# Mutating a minibinder against YwlE

Our target was the protein-arginine-phosphatase YwlE from Clostridiaceae.

Target sequence: MKLLFVCTGNTCRSPMAQEIAKKVLAEKGIDAKVSSAGIYAFMGTSASENSLKVMEEIGLDLSNHMASLLDRKMLEENDIILTMTQGHKESIISSAPDFKDKIYTFGEYIGIGKDIIDPFGGSVDVYRSCRQQLEDYTYKLLEII

Starting binder: QYIFLKEIKDPKERYLRYAYGIYSEAALKTEEGREKFKKAKKELLEKLDEVEGILDDKEIYKIVEKIFKKYFN

Structure prediction before any mutation:
Amino acid sequence: MKLLFVCTGNTCRSPMAQEIAKKVLAEKGIDAKVSSAGIYAFMGTSASENSLKVMEEIGLDLSNHMASLLDRKMLEENDIILTMTQGHKESIISSAPDFKDKIYTFGEYIGIGKDIIDPFGGSVDVYRSCRQQLEDYTYKLLEII
Amino acid sequence: QYIFLKEIKDPKERYLRYAYGIYSEAALKTEEGREKFKKAKKELLEKLDEVEGILDDKEIYKIVEKIFKKYFN
């Protein structure tokens, strides 16, 4: 199974989601390939300093992360696309409607419905809350896949 | 309407759409944010006229980030 997390820049939310999901799915023996991208990414950009810090607090390392820019090939190659927000989902579907049946917000896919908070421009505490939300959602994801 | 950045042929449009995508939510909620974005956009366009054809995309994206961070931290 190939899973793609999508946010705006692929420097804050979706890199955290990617590494949390890799860890959690591996712990449960689920064979999945997890990646992430941004709808407005500059390719090769590092993860944000606050994302690095809050992920280090749970033993995960984002220091080698390089931002990827979302394209149609990524929509074709992945089985499930999980966006951080409804706005991301609507943006992608507006330009690529043929892929709508595999594009969900993370919140809607797991049956909660709430979007992932945007920590951009916020304090380390906002990033930690975002990471905690992503952790909670990923454990819920296990119950579905 | 969202357009995949890789499908935008005009480099100036691509750089502007990148900046808009990153900063629009913060920029467009308030009049102050809209004015900051307008100023950052003007500065970017003037800079692009100086460096287009001289600097590569990587260097130009760094300039985009530098300009917009000046206005939006």

Every structure and binding outcome here was predicted by computer, and none was measured.

## Step 1: I to Q at position 22

With I to Q installed at position 22, the design was predicted to be an inferior binder. In the binder's first helix, I22 had rested against target Y40 and F120. With glutamine, the complex could not be placed reliably, so in this setting the greasy side chain seemed to help.

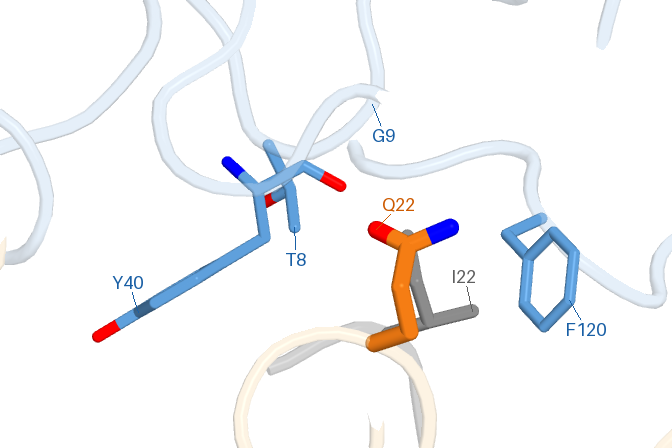
I to Q at position 22 near target Y40 and F120, with the old side chain gray, the new one orange and target residues blue. These views use one predicted model apiece and draw its polar contacts as dashes; the description keeps to bonds found in a majority of the models.

## Step 2: Y to L at position 2, K to P at 58, Y to H at 61

Together, these three mutations reduced predicted binding. Y2, in the binder's opening loop, had touched target I39, Y40 and S91 and hydrogen-bonded to the I39 backbone. K58 and Y61, in the third helix, had met target F42. Leucine lacks a hydroxyl and proline strains helices, but the uncertain structure let us single out neither.

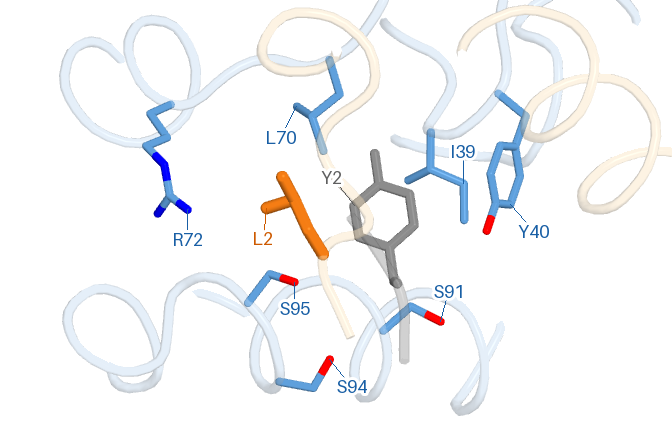
Y to L at position 2, overlaid on the earlier pose, with target I39, Y40 and S91.

## Step 3: E to D at position 25

We modeled E to D at position 25, and it appeared to leave binding unaffected. E25, in the first helix, had sat near a like charge, target D118. The shorter aspartate made no lasting contact, suggesting that the repulsion had cost little. We kept the parent sequence, our best design so far.

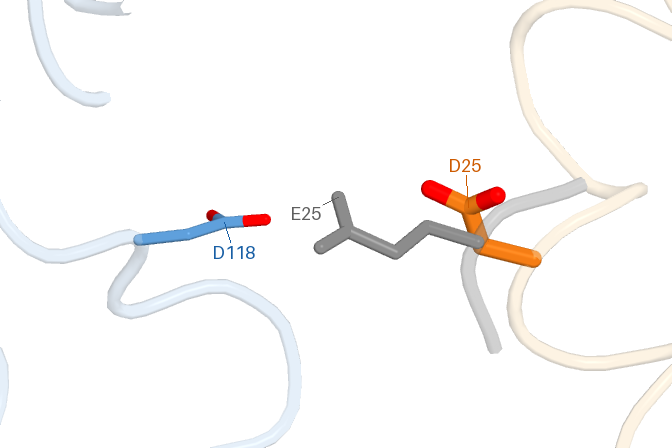
E to D at position 25, with target D118.

## Step 4: F to K at position 4

F to K at position 4 was a large predicted regression from the parent sequence. The binder's F4 had nestled among target L70, D71, R72, L75, S95 and A96. Lysine left no dependable binding mode, probably because a charged tip suited this partly greasy pocket poorly.

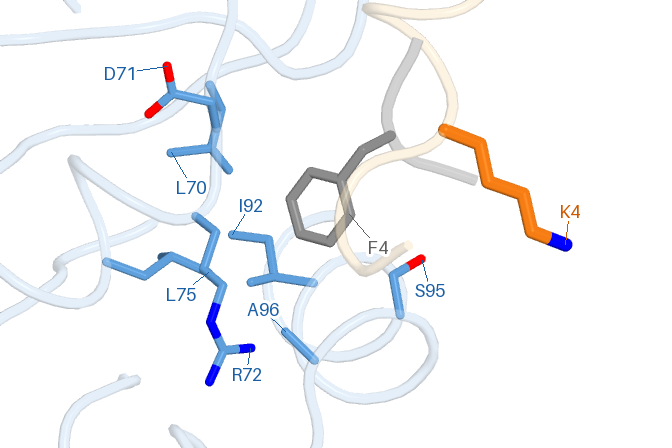
F to K at position 4, with target L70, R72, L75 and A96.

## Step 5: F to Q at position 4

The variant with F to Q at position 4 showed a large loss in computed affinity. Again the ring's contacts gave way to an unsettled complex. Glutamine is neutral, so charge could not be the whole story: the pocket seemed to prefer a nonpolar occupant.

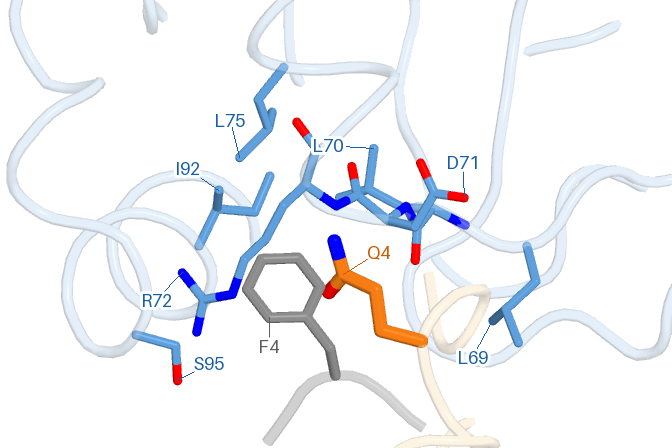
F to Q at position 4, overlaid on the earlier pose, with target L70, R72 and L75.

## Step 6: L to I at position 5

L to I at position 5 seemed to diminish predicted affinity. The loop residue L5 had leaned on target Y40 and L69, whereas the isoleucine variant had no clear placement. The two are similarly greasy, so shape may have mattered.

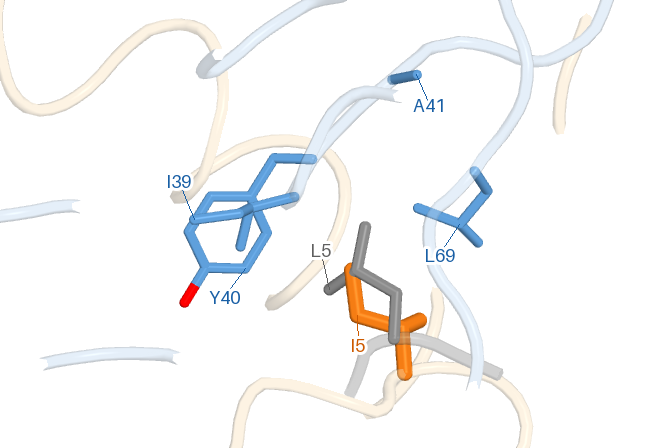
L to I at position 5, with target Y40 and L69.

## Step 7: F to Y at position 4

With F to Y at position 4, the model gave us a far inferior binder. The ring remained, yet the arrangement against target L70 and L75 became unreliable. Perhaps the pocket had neither room nor a partner for one added hydroxyl.

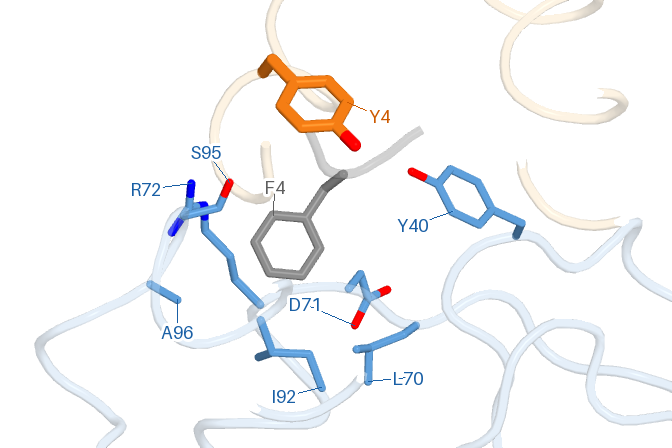
F to Y at position 4, overlaid on the earlier pose, with target L70, R72 and A96.

## Step 8: Y to N at position 18

In this binder, Y to N at position 18 boosted predicted binding. From the first helix, Y18 had lain across target Y40, A41 and F42. Asparagine still touched F42 and added hydrogen bonds to the backbone of Y40 and A41. The binder's I22 and Y23 now reached F42 too, and its K6 bonded to the backbone of target L69.

So a small amide apparently suited this target loop, satisfying its backbone while letting the helix settle closer. This became the parent sequence.

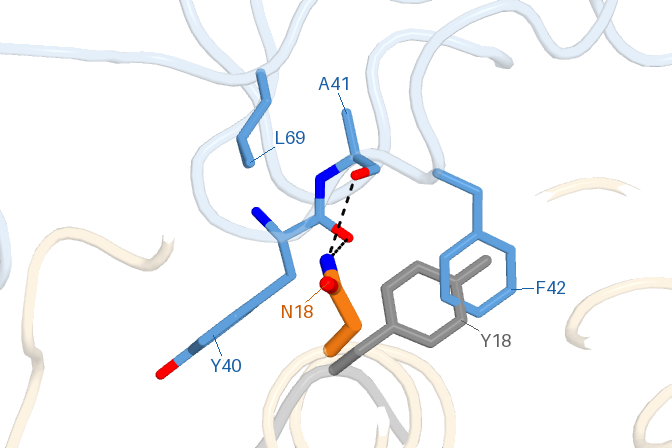
Y to N at position 18, with target Y40, A41 and F42.

## Step 9: L to P at position 5, E to D at 7, I to Q at 22

We modeled these three mutations together, and they appeared to enhance binding. P5 kept target L69 but let go of Y40. D7 only grazed target R72, where E7 had made a salt bridge. Q22 gave up isoleucine's contact with target T8, stayed against Y40 and F42, and hydrogen-bonded to the Y40 backbone, which the binder's N18 stopped doing. Elsewhere, the binder's D57 reached target M43, while its K6 lost L69.

Remember that Q22 alone had lowered predicted binding. Its new neighbors may have made the difference, though we could not divide the credit. All three mutations entered the parent sequence.

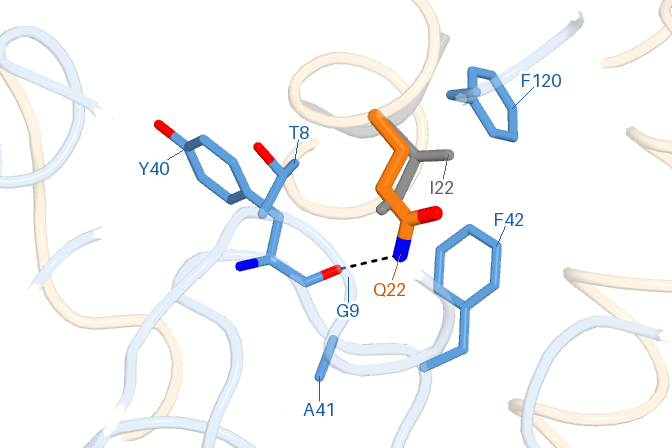
I to Q at position 22, with target Y40, F42 and F120.

## Step 10: Y to F at position 2, F to L at 4, N to Y at 18

This trio was a steep predicted regression from the parent sequence. It removed the binder's Y2 hydroxyl, its F4 ring and the amide that bonded to target A41. No trustworthy structure emerged, and any of those losses could have contributed.

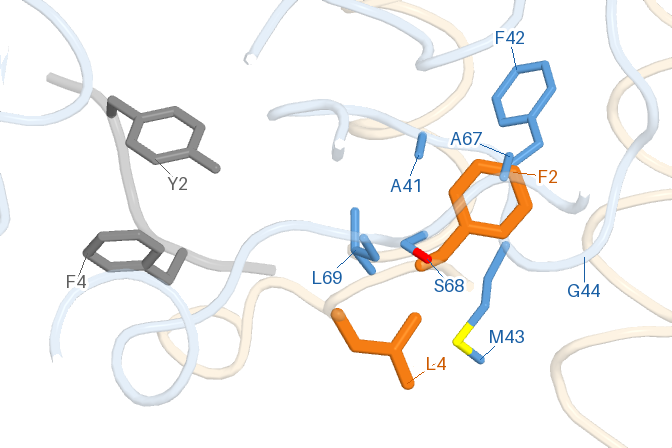
Y to F at position 2 and F to L at 4, overlaid on the earlier pose, with target F42, M43 and L69.

## Step 11: Y to W at position 2, Q to I at 22, Y to R at 61

This variant showed a large loss in computed affinity. W2 kept tyrosine's neighbors and added target I92, but lost the hydrogen bond to I39. I22 still touched target Y40 and F42 without bonding to the backbone. R61 kept F42 and traded target M43 for T45. Much of the packing survived, which pointed toward the missing hydrogen bonds without isolating them.

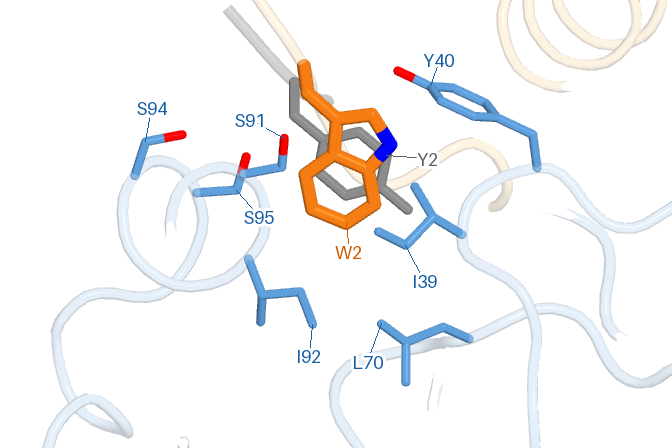
Y to W at position 2, with target I39, Y40 and I92.

## Step 12: Y to M at position 2, R to M at 17, N to Y at 18

These mutations seemed to diminish predicted affinity sharply. The binder's R17 had only brushed target Y40, but Y2 and N18 had bonded to the backbone of target I39 and A41. The model could not seat this variant firmly, plausibly because both polar anchors had changed.

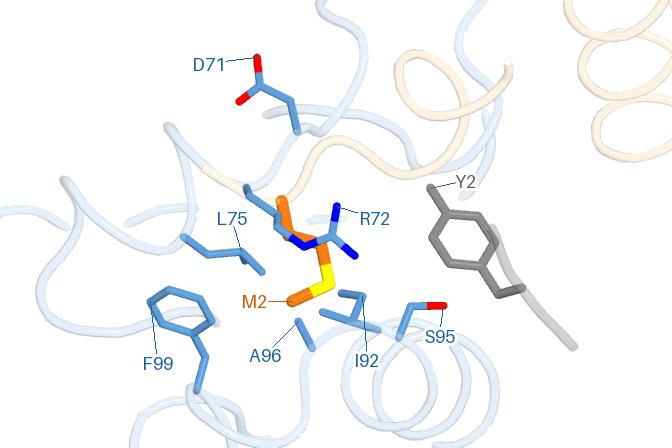
Y to M at position 2, overlaid on the earlier pose, with target R72, L75 and I92.

## Step 13: A to R at position 26

With A to R at position 26, the design was predicted to be an equivalent binder. Alanine, in the first helix, had made no consistent contact. Arginine formed a salt bridge with target D118 and lay against F120. Water competes for exposed charges, which may be why this bought nothing. The parent sequence stayed.

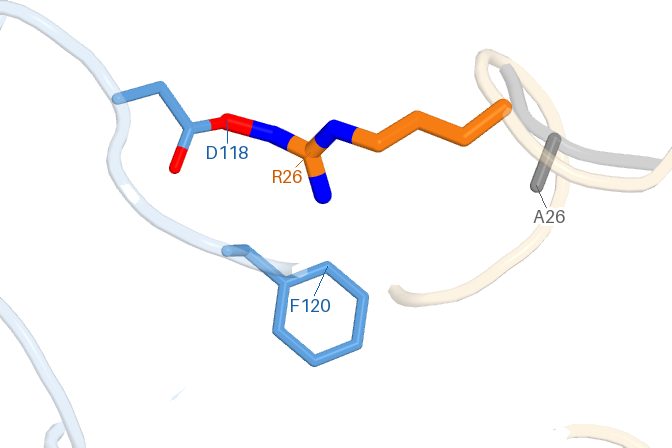
A to R at position 26, with target D118 and F120.

## Step 14: D to G at position 57

D to G at position 57 greatly reduced predicted binding. D57, in the third helix, had touched target M43, and without it the complex was poorly defined. Glycine removed that side chain and may also have loosened the helix.

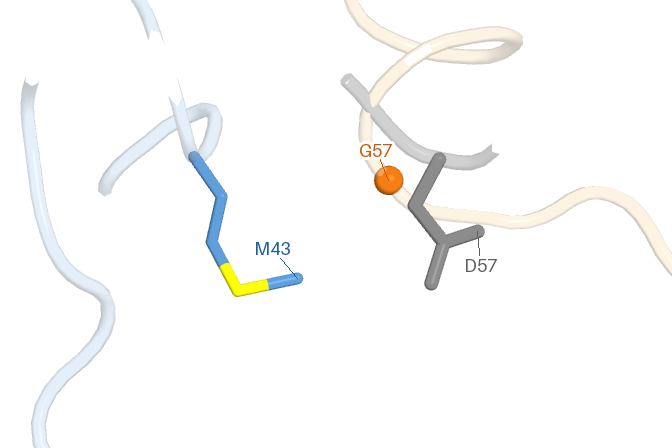
D to G at position 57, with target M43.

## Step 15: R to E at position 34

We modeled R to E at position 34, and it appeared to enhance binding. Neither residue, in the binder's second helix, touched the target consistently, so contacts did not explain this. An effect on overall charge or folding was only a guess. E34 joined the parent sequence.

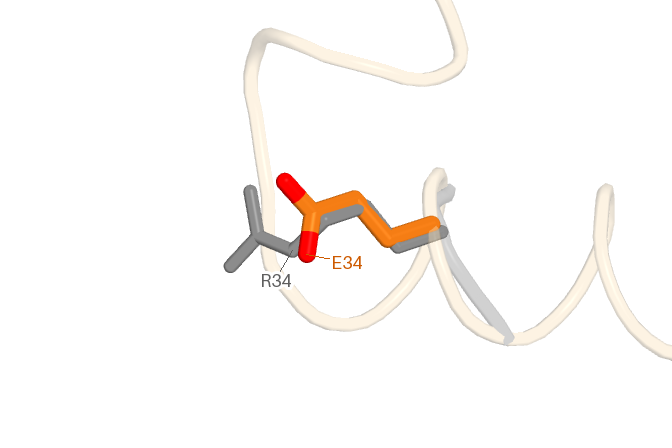
R to E at position 34, with no target residue near enough to draw.

## Step 16: Y to M at position 2, E to L at 25, E to T at 65

This combination fell far below the parent sequence in predicted binding. L25 removed the like charge near target D118, but M2 could not replace tyrosine's hydroxyl, and T65 shortened a third-helix side chain that had touched target F42 and T45. The structure was too doubtful to separate these effects.

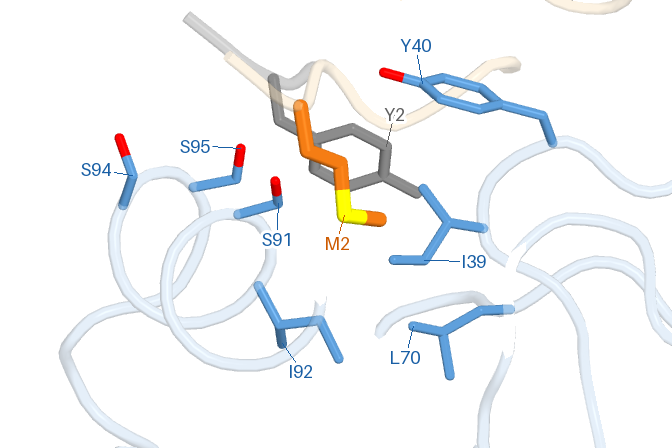
Y to M at position 2, with target I39, Y40 and S91.

## Step 17: E to Y at position 65

The variant with E to Y at position 65 lost much of its computed affinity. Tyrosine touched target F42 and T45, just as glutamate had. Elsewhere, though, the binder gained contacts with target Y40, G44 and L69, while its Y23 left F120 and its D57 left M43. The bulky ring may have nudged the binder into a poorer fit.

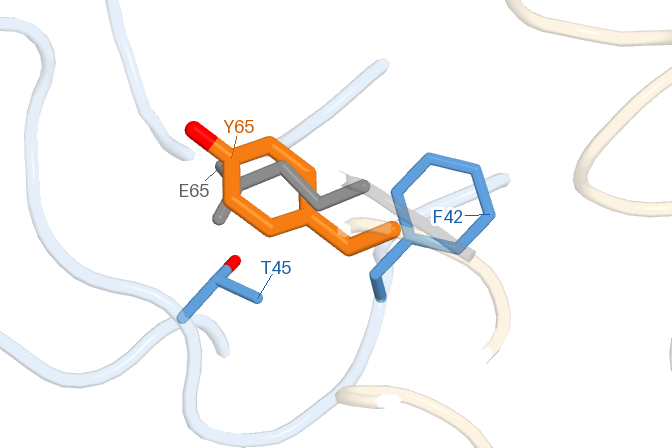
E to Y at position 65, with target F42 and T45.

## Step 18: Y to R at position 2

Y to R at position 2 seemed to diminish predicted affinity severely, and no convincing complex formed. This mutation isolated the position. Arginine can donate hydrogen bonds, but apparently could not mimic a ring lying against target I39 and Y40 with a hydroxyl aimed at the backbone.

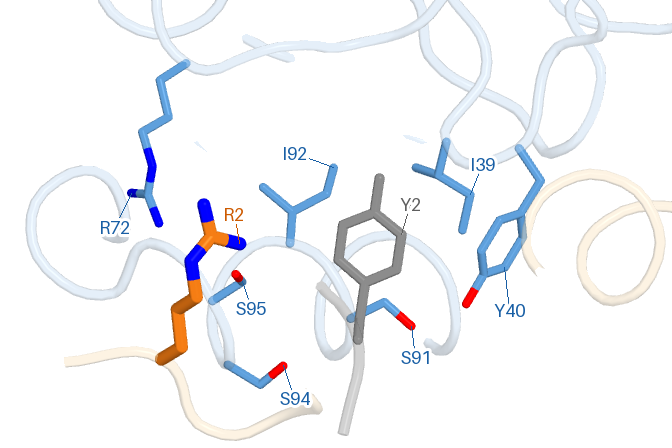
Y to R at position 2, overlaid on the earlier pose, with target I39, Y40 and R72.

## The resulting design and what YwlE favored

The best design came from step 15 and carried P5, D7, N18, Q22 and E34. It was predicted to bind far better than the starting binder, with a confidently modeled interface.

Its sequence: QYIFPKDIKDPKERYLRNAYGQYSEAALKTEEGEEKFKKAKKELLEKLDEVEGILDDKEIYKIVEKIFKKYFN

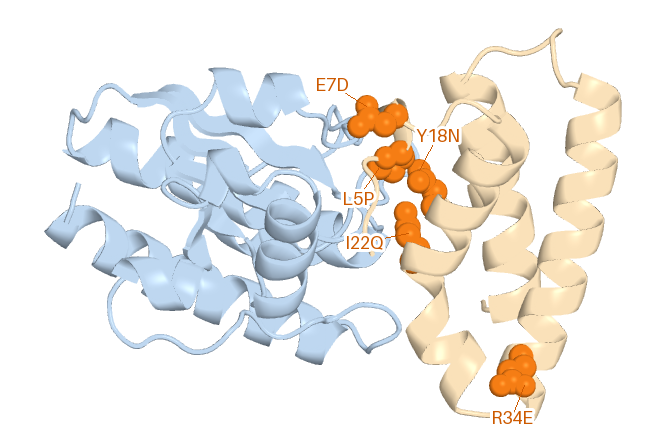
The final complex, target pale blue and binder pale orange, with side chains changed from the start as orange spheres.

So what did the predictions favor? In the binder's opening loop, they favored phenylalanine at position 4, in the pocket by target L70 and L75, and tyrosine at 2, bonded to the backbone of target I39. Beside these, P5 touched target L69, while K6 and D7 ended up in salt bridges with target D71 and R72.

In the first helix, they favored a small amide at 18 and, in the company of N18, P5 and D7, glutamine at 22. Both amides bonded to the backbone of the target's Y40 and A41 stretch. Target F42 was the hub, touched by binder positions 18, 22, 23, 61, 64 and 65, while D57 met neighboring M43.

The predictions argued against polar groups at position 4, arginine at 2, isoleucine at 5, glycine at 57 and tyrosine at 65. Tuning charges near target D118 brought no computed gain. Above all, they favored keeping the two aromatic anchors and offering amides to the target loop's backbone.